A binder for this MarR family transcriptional regulator from Nocardia must recognize a surface that is both charged and greasy. The site includes a helix on which arginines lie beside leucine and histidine, and neighboring strands that carry a tryptophan. The chemical problem is to cover the nonpolar groups without leaving nearby charges stripped of water and short of partners.

Target sequence: MAFTESEAKVLGALSNLDPTEALAVRQLCRATRLPETSIHRALLRLSRTGLAMGTLQGPARWRCTNRGRLAITRPVYREYAGTRP

Starting binder sequence: DEELIEEIAEIISEAFQLLMEFAAQGIDNDDLWDMAEELFDLAEQLERLLREAETADPEEYRNAIDELREIKDEFEREFEEFKEAFERYLRSQ

This is the structural model for those sequences.
């Protein structure tokens, strides 16, 4: 399944986090420079497909699942995945 | 019309919040996800119309307001239906 640009940007941002970190929607807006509505749409689709998940305590914070981490590593999405020296 | 615009902005925000809470649950129920995506589509239509109204000339503004009223009514029905379906699912777990 191909990601929209917004989905790839959101999943990429989440995949670059430390395993214990999660981001709120406003943090995702800043990290991706996408409008809040685009973040909401991306999270809805990524969650439905099991590539992202949210917390159930308080305002939802979002993280990448193992499936999502694997999905973003495909070559076509290289520019969205984080790089490390 | 300003009151209508403000009311619509509030219900959109409320809907996005509920949809994110729903998505965070990770529920395996295609019917609920279909309803959630339909509700999201209506919310996006409302948001687009709000943005169009911000830059509209007087005739375009009137048309956007009329469409906002129609979509708002459909949105509120779908929102209530989604809330009821979501609540029923949670009780069944």
């Amino acid at each position: 399944m191909a990601f929209t640009e917004s989905e790839a940007k959101v999943l990429g941002a989440l995949s670059n986090l430390d395993p214990t970190e999660a981001l709120a929607v406003r943090q995702l807006c800043r990290a991706t420079r996408l409008p809040e509505t685009s973040i909401h749409r991306a999270l809805l689709r990524l969650s439905r497909t099991g590539l992202a998940m949210g917390t159930l305590q308080g305002p939802a914070r979002w993280r990448c699942t193992n499936r999502g981490r694997l999905a973003i590593t495909r070559p076509v999405y290289r520019e969205y995945a984080g790089t490390r020296p | 019309d300003e009151e209508l615009i403000e009311e619509i902005a509030e219900i959109i925000s409320e809907a996005f919040q509920l949809l994110m809470e729903f998505a965070a649950q990770g529920i395996d129920n295609d019917d609920l996800w279909d309803m959630a995506e339909e509700l999201f589509d209506l919310a996006e239509q409302l948001e687009r119309l709000l943005r169009e109204a911000e830059t509209a000339d007087p005739e375009e503004y009137r048309n956007a307001i009329d469409e906002l009223r129609e979509i708002k009514d459909e949105f509120e029905r779908e929102f209530e239906e989604f809330k009821e379906a979501f609540e029923r699912y949670l009780r069944s777990q």

All structures and outcomes described here are computational predictions, and none has been tested by experiment. Every mutation is made in the helical minibinder, and each trial is compared with the template, the best design up to that point.

## Trial 1: W33F

W33, on the binder's second helix, rests against the target's L44, S47 and R48. W33F is predicted to stabilize the complex and becomes the template.

The smaller ring contacts target L44, R45 and R48. Binder F16 and F22 gain packing, and A23 forms a backbone hydrogen bond with target S47, although D34 and E37 lose their salt bridges to target R48. Removing bulk may let the first helix settle closer.

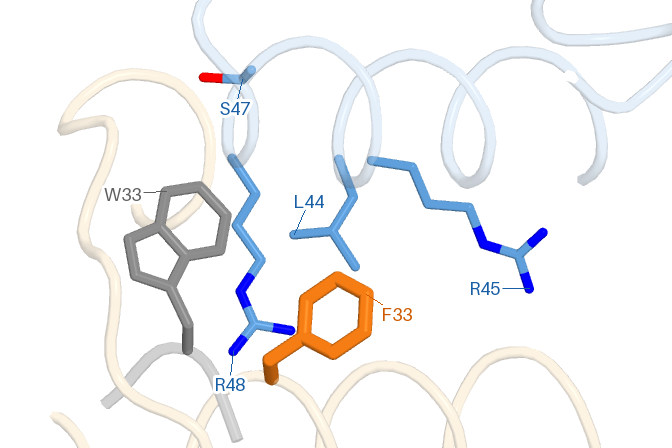
W33F beside target L44, R45, S47 and R48, with the old side chain gray, the new one orange and the target's residues blue. Throughout, dashed lines are the polar contacts of just the one model drawn; some don't hold up in repeat predictions, and the text doesn't count them.

## Trial 2: F16G, M20F, N29V

In the binder's first helix, F16 lies against target T37 and H40, and M20 against H40, L43 and W62. Loop residue N29 grazes target R48. In the modelled complex, the F16G, M20F, N29V variant binds far less favorably than the template.

G16 makes no lasting contact, F20 reaches target A60 and W62, and V29 remains marginal. Both helix positions lose target H40, a plausible cost, but the three effects cannot be separated here.

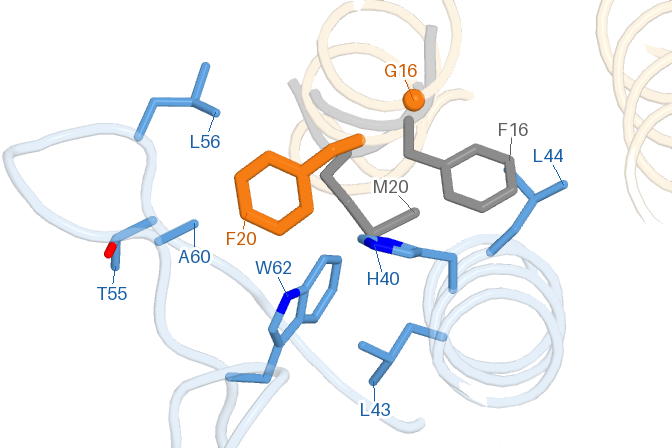
M20F and F16G near target H40, L43, A60 and W62.

## Trial 3: E37K

Binder E37, on the second helix, forms salt bridges with target R41 and R45 and a backbone hydrogen bond with R41. The E37K variant is expected to bind far less strongly.

No reliable bound arrangement emerges. Reversing the charge presumably replaces attraction to the arginines with repulsion.

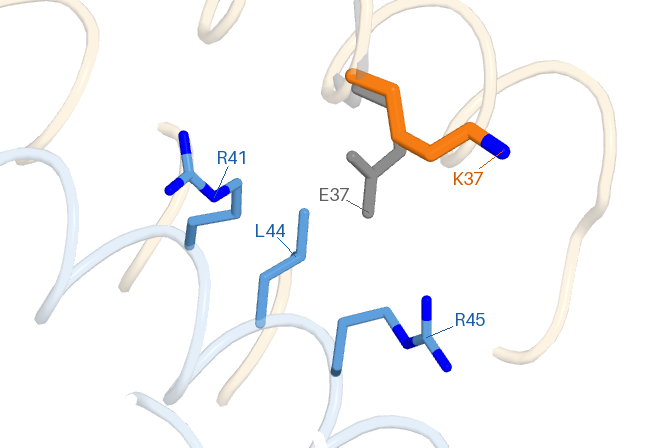
E37K with target R41, L44 and R45.

## Trial 4: F33Y, E47V, Y61K

Binder F33 contacts target L44, R45 and R48, E47 hydrogen-bonds to target T37, and Y61, on the third helix, has no regular partner on the target. With F33Y, E47V and Y61K, predicted binding is roughly preserved, and the template stays.

Y33 keeps target L44 and R48 and adds a hydrogen bond to S47, while neither V47 nor K61 engages the target. One hydrogen bond may offset the loss of another, though other contacts shift too.

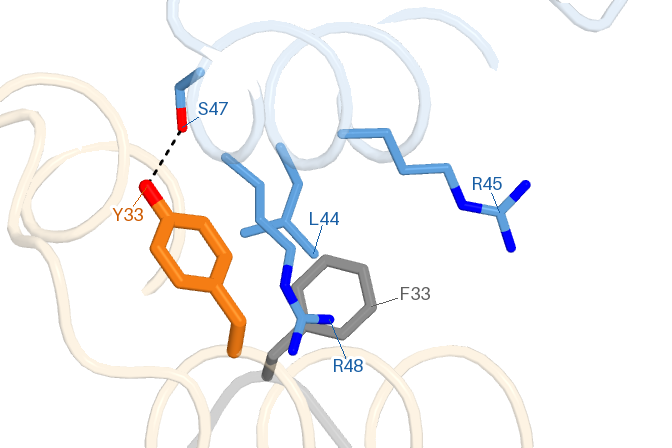
F33Y with target L44, R45, S47 and R48.

## Trial 5: E47Y

Binder E47 supplies its hydrogen bond to target T37 from far along the second helix. E47Y is computed to destabilize the complex.

Tyrosine only brushes the threonine. Losing the bond is a likely cost, and one that accompanying mutations could have masked when valine occupied this position.

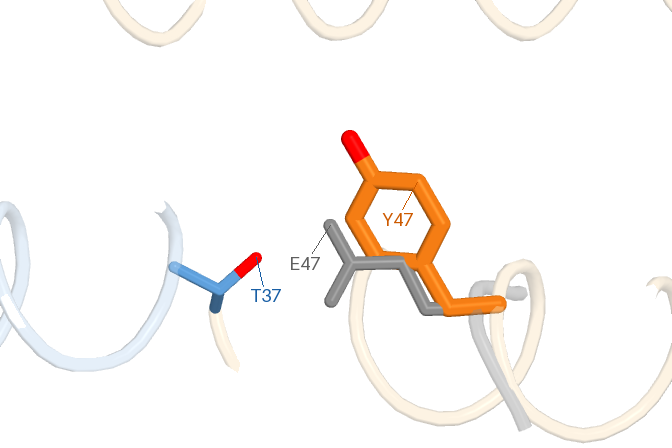
E47Y beside target T37.

## Trial 6: D28E, E37L, D41E

Three binder acids pair with target arginines: loop residue D28 with R48, E37 with R41 and R45, and D41 with R41. In the model, the D28E, E37L, D41E variant binds far less favorably than the template.

Its placement on the target is uncertain. Removing the charge at binder position 37 is a reasonable suspect, given E37K, but lengthening the two aspartates may also contribute.

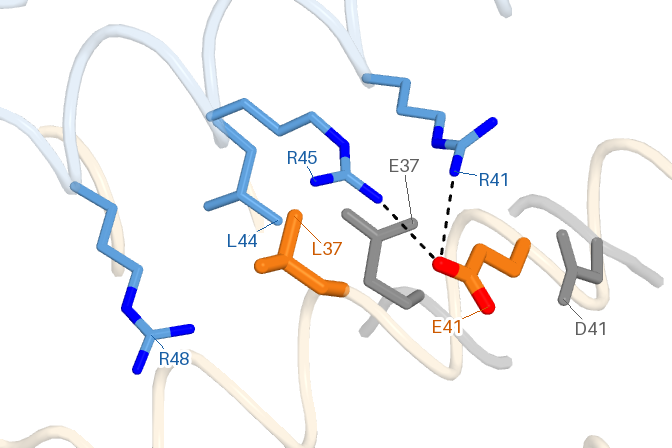
E37L and D41E with target R41, L44, R45 and R48.

## Trial 7: M20Y, I27A, F33G

Binder M20 contacts target H40, L43 and W62, loop residue I27 skims R48, and F33 covers L44, R45 and R48. The M20Y, I27A, F33G variant is predicted to bind much more weakly.

Y20 hydrogen-bonds to target H40 and packs against it and W62, while A27 and G33 scarcely reach R48. Binder F22 and A23 also lose target L44. Uncovering that leucine may outweigh the new polar contacts, although no mutation is isolated.

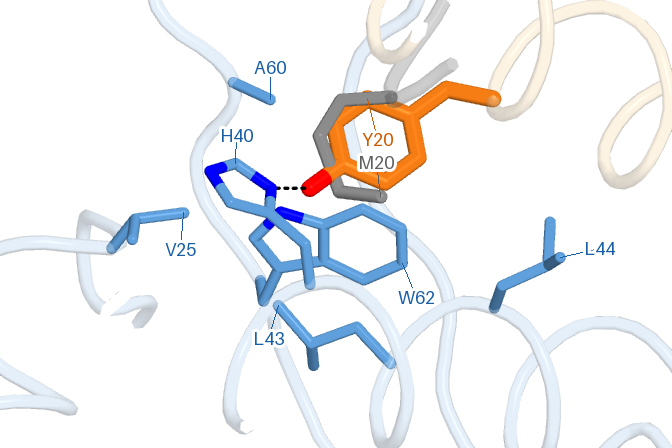
M20Y with target H40, L43, L44 and W62.

## Trial 8: F16W, A24L, F40K

Binder F16 meets target T37 and H40, A24 sits against G54 and W62, and F40 lies over H40, R41 and L44. With F16W, A24L and F40K, computed binding is sharply diminished.

The model finds no convincing way to seat this variant. Crowding by the larger residues and the added positive charge are both possible causes.

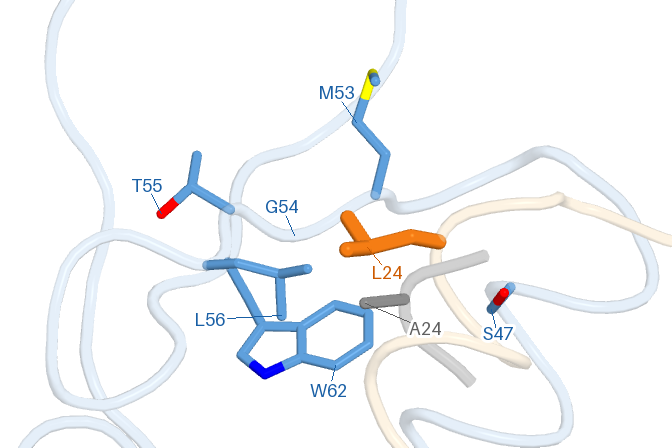
A24L near target G54, T55, L56 and W62.

## Trial 9: F40K

Here F40K is made alone, replacing the second-helix ring that covers target H40, R41 and L44. It is predicted to destabilize the complex severely.

Again there is no dependable bound structure. Lysine probably fails because it brings a positive charge to a partly nonpolar patch beside an arginine. It could account for the preceding result, which therefore says little about F16W or A24L.

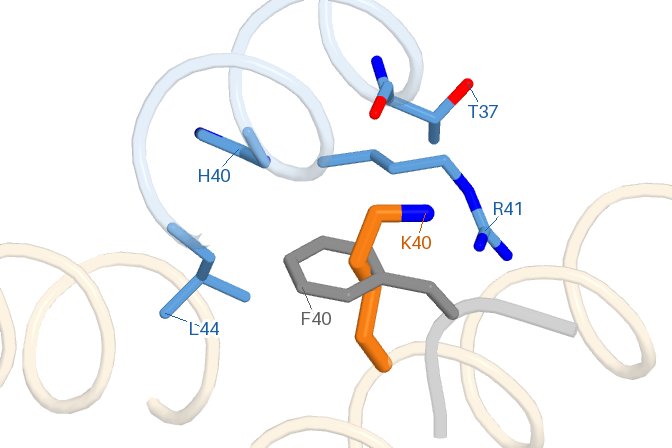
F40K with target T37, H40, R41 and L44.

## Trial 10: D41E

Binder D41, on the second helix, forms a salt bridge with target R41. In the calculated complex, the D41E variant binds less favorably than the template.

The salt bridge survives, but binder E37 loses its backbone hydrogen bond with the same arginine. The extra methylene may disturb the local geometry even though the charge is conserved.

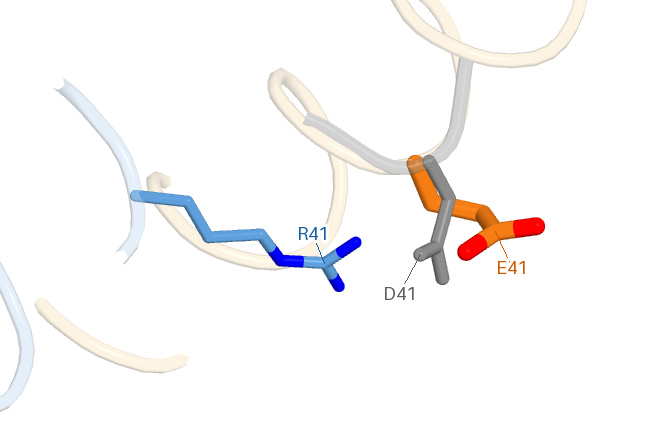
D41E beside target R41.

## Trial 11: M20F

Binder M20 extends toward target H40, L43 and W62. The variant carrying only M20F is expected to bind far less strongly.

The ring lies against target L56, A60 and W62, abandoning H40 and L43, and binder A24 exchanges W62 for L56. Phenylalanine seems unable to follow the path of the flexible methionine. This mutation alone could explain the result of trial 2.

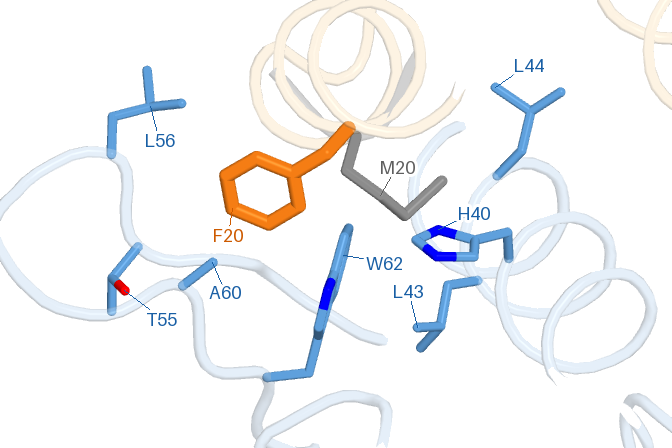
M20F among target H40, L43, L56, A60 and W62.

## Trial 12: A24I

A24, late in the binder's first helix, presents a methyl group to target G54 and W62. With A24I, predicted binding is enhanced, and this variant becomes the template.

Isoleucine keeps both contacts and adds target T55, L56 and A60, while binder F33 loses R45. The larger hydrocarbon probably fills space along the strands that alanine leaves empty.

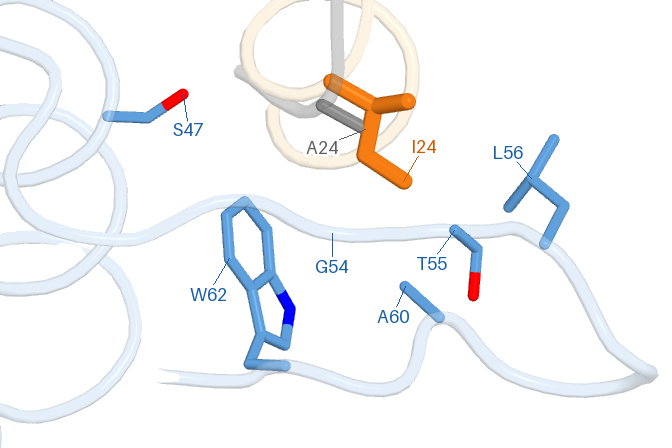
A24I against target G54, T55, L56, A60 and W62.

## Trial 13: D41L

Binder D41 still pairs with target R41 in the new template. D41L is computed to destabilize the complex greatly.

Leucine makes no sustained contact with the target, and packing shifts around binder M20 and I24. Since glutamate costs less than leucine, the negative charge appears to matter most, with side-chain length a finer requirement.

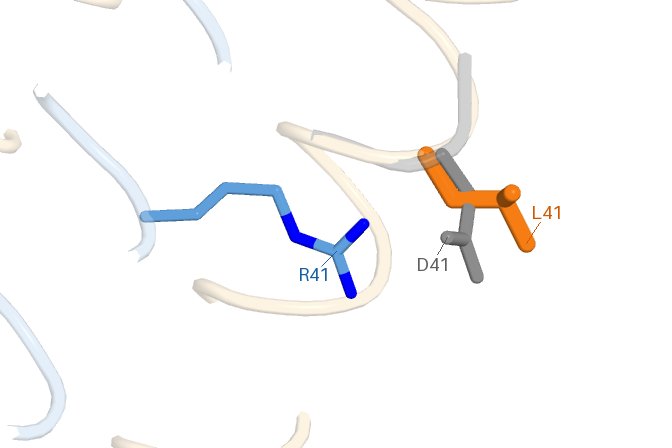
D41L beside target R41.

## Trial 14: I24T, D30E, D41E

Binder I24 spans target G54, T55, L56, A60 and W62, while D30 and D41 form salt bridges with target R48 and R41, respectively. In the model, the I24T, D30E, D41E variant binds about as favorably as the template, which is retained.

T24 keeps target G54, L56 and W62, E30 only grazes R48, and E41 maintains its bridge. The contacts do not explain why these losses cost so little, particularly as D41E alone was unfavorable.

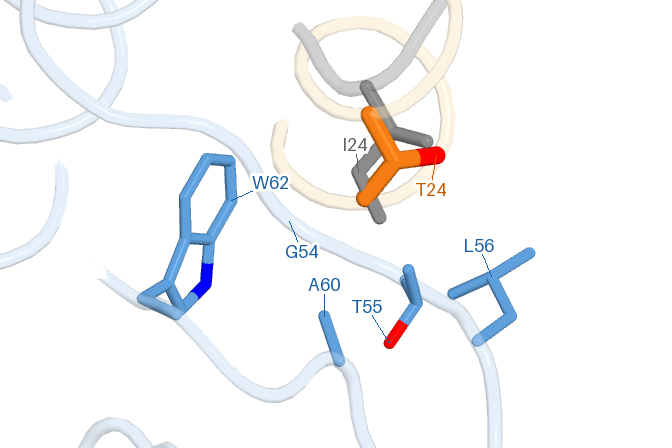
I24T with target G54, T55, L56, A60 and W62.

## Trial 15: F16L, M20E, G26Q

Binder F16 contacts target T37 and H40, M20 contacts H40, L43 and W62, and loop residue G26 has no persistent partner. The F16L, M20E, G26Q variant is predicted to bind more strongly and becomes the template.

L16 touches target E36, T37 and H40. E20 packs against target H40, A60 and W62 and hydrogen-bonds to the tryptophan. Q26 lies on target S47 and hydrogen-bonds to its backbone. Adding polar bonds while largely preserving packing may explain the gain, but no single mutation can be credited.

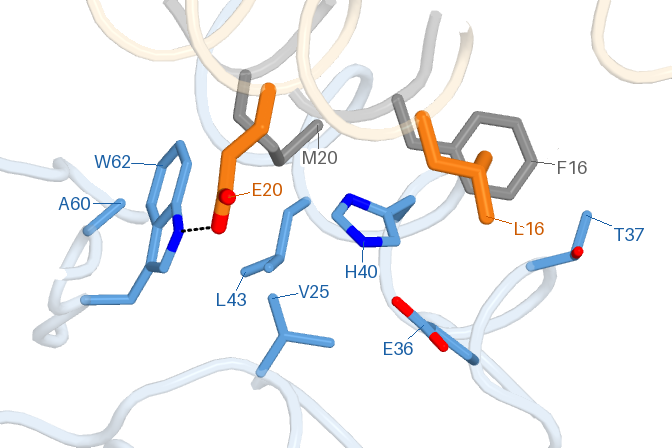
M20E and F16L with target E36, T37, H40, A60 and W62.

## Trial 16: F40L

Binder F40 now covers target T37, H40, R41 and L44. With F40L, computed binding is essentially preserved, and the template is kept.

Leucine retains target H40 and R41, while binder A36 and E37 take up contact with L44. Taken with F40K, this suggests that the position needs nonpolar character more than an aromatic ring.

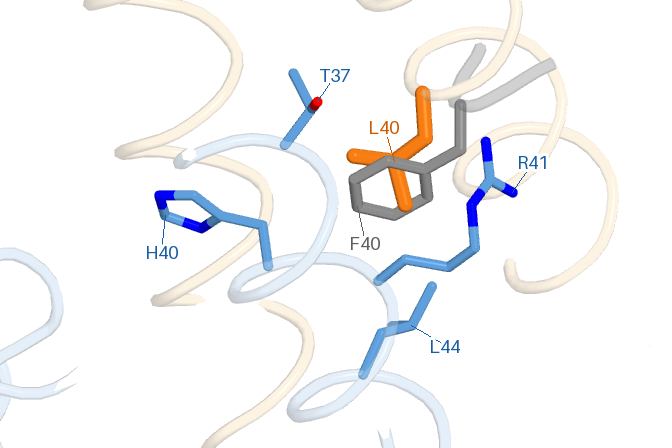
F40L with target T37, H40, R41 and L44.

## Trial 17: E20K

Binder E20 packs against target H40, A60 and W62 and hydrogen-bonds to W62. E20K is predicted to destabilize the complex.

Lysine keeps target H40 and A60 but loses the tryptophan, from whose indole NH it cannot accept a hydrogen bond. Methionine and glutamate both reach H40 and W62, whereas lysine and phenylalanine each miss one, so spanning the pair may matter. Tyrosine reaches both, but its effect is obscured by accompanying mutations.

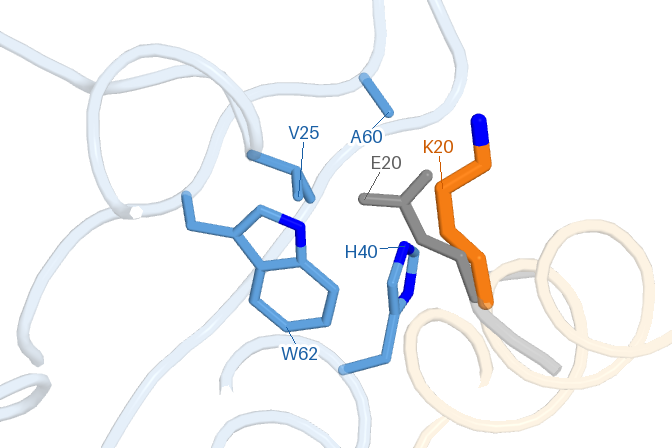
E20K with target V25, H40, A60 and W62.

## What the target asks of a binder

The best design is the template from trial 15. It carries F16L, M20E, A24I, G26Q and W33F, and is predicted to bind far better than the starting design, with a confidently modelled interface.

Final binder sequence: DEELIEEIAEIISEALQLLEEFAIQQIDNDDLFDMAEELFDLAEQLERLLREAETADPEEYRNAIDELREIKDEFEREFEEFKEAFERYLRSQ

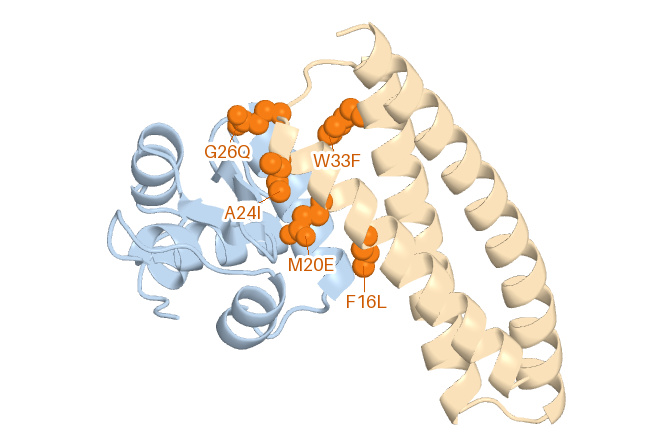
The whole final complex, with the target pale blue, the binder pale orange and side chains that differ from the start shown as orange spheres.

The predictions favor acids facing the target's arginines. Binder E37 pairs with R41 and R45, and D41 with R41, where aspartate does better than glutamate in a direct comparison. Binder E44 also pairs with target R41, and D28 and D30 with R48, though none of these three is tested alone. Binder E47 adds a hydrogen bond to target T37.

Among these charges, the models favor nonpolar side chains of suitable size. Phenylalanine surpasses tryptophan at binder position 33, covering target L44 along with F22 and A23. Phenylalanine or leucine serves at binder position 40, and isoleucine improves on alanine at position 24, against the target's strands. Binder position 20 appears to suit a flexible residue that reaches both target H40 and W62, and glutamate there is favored as a set with L16 and Q26.

The clearest things to avoid, according to the predictions, are lysine at binder positions 37 and 40, leucine at 41 and phenylalanine at 20. Lysine at 20 and tyrosine at 47 carry smaller penalties.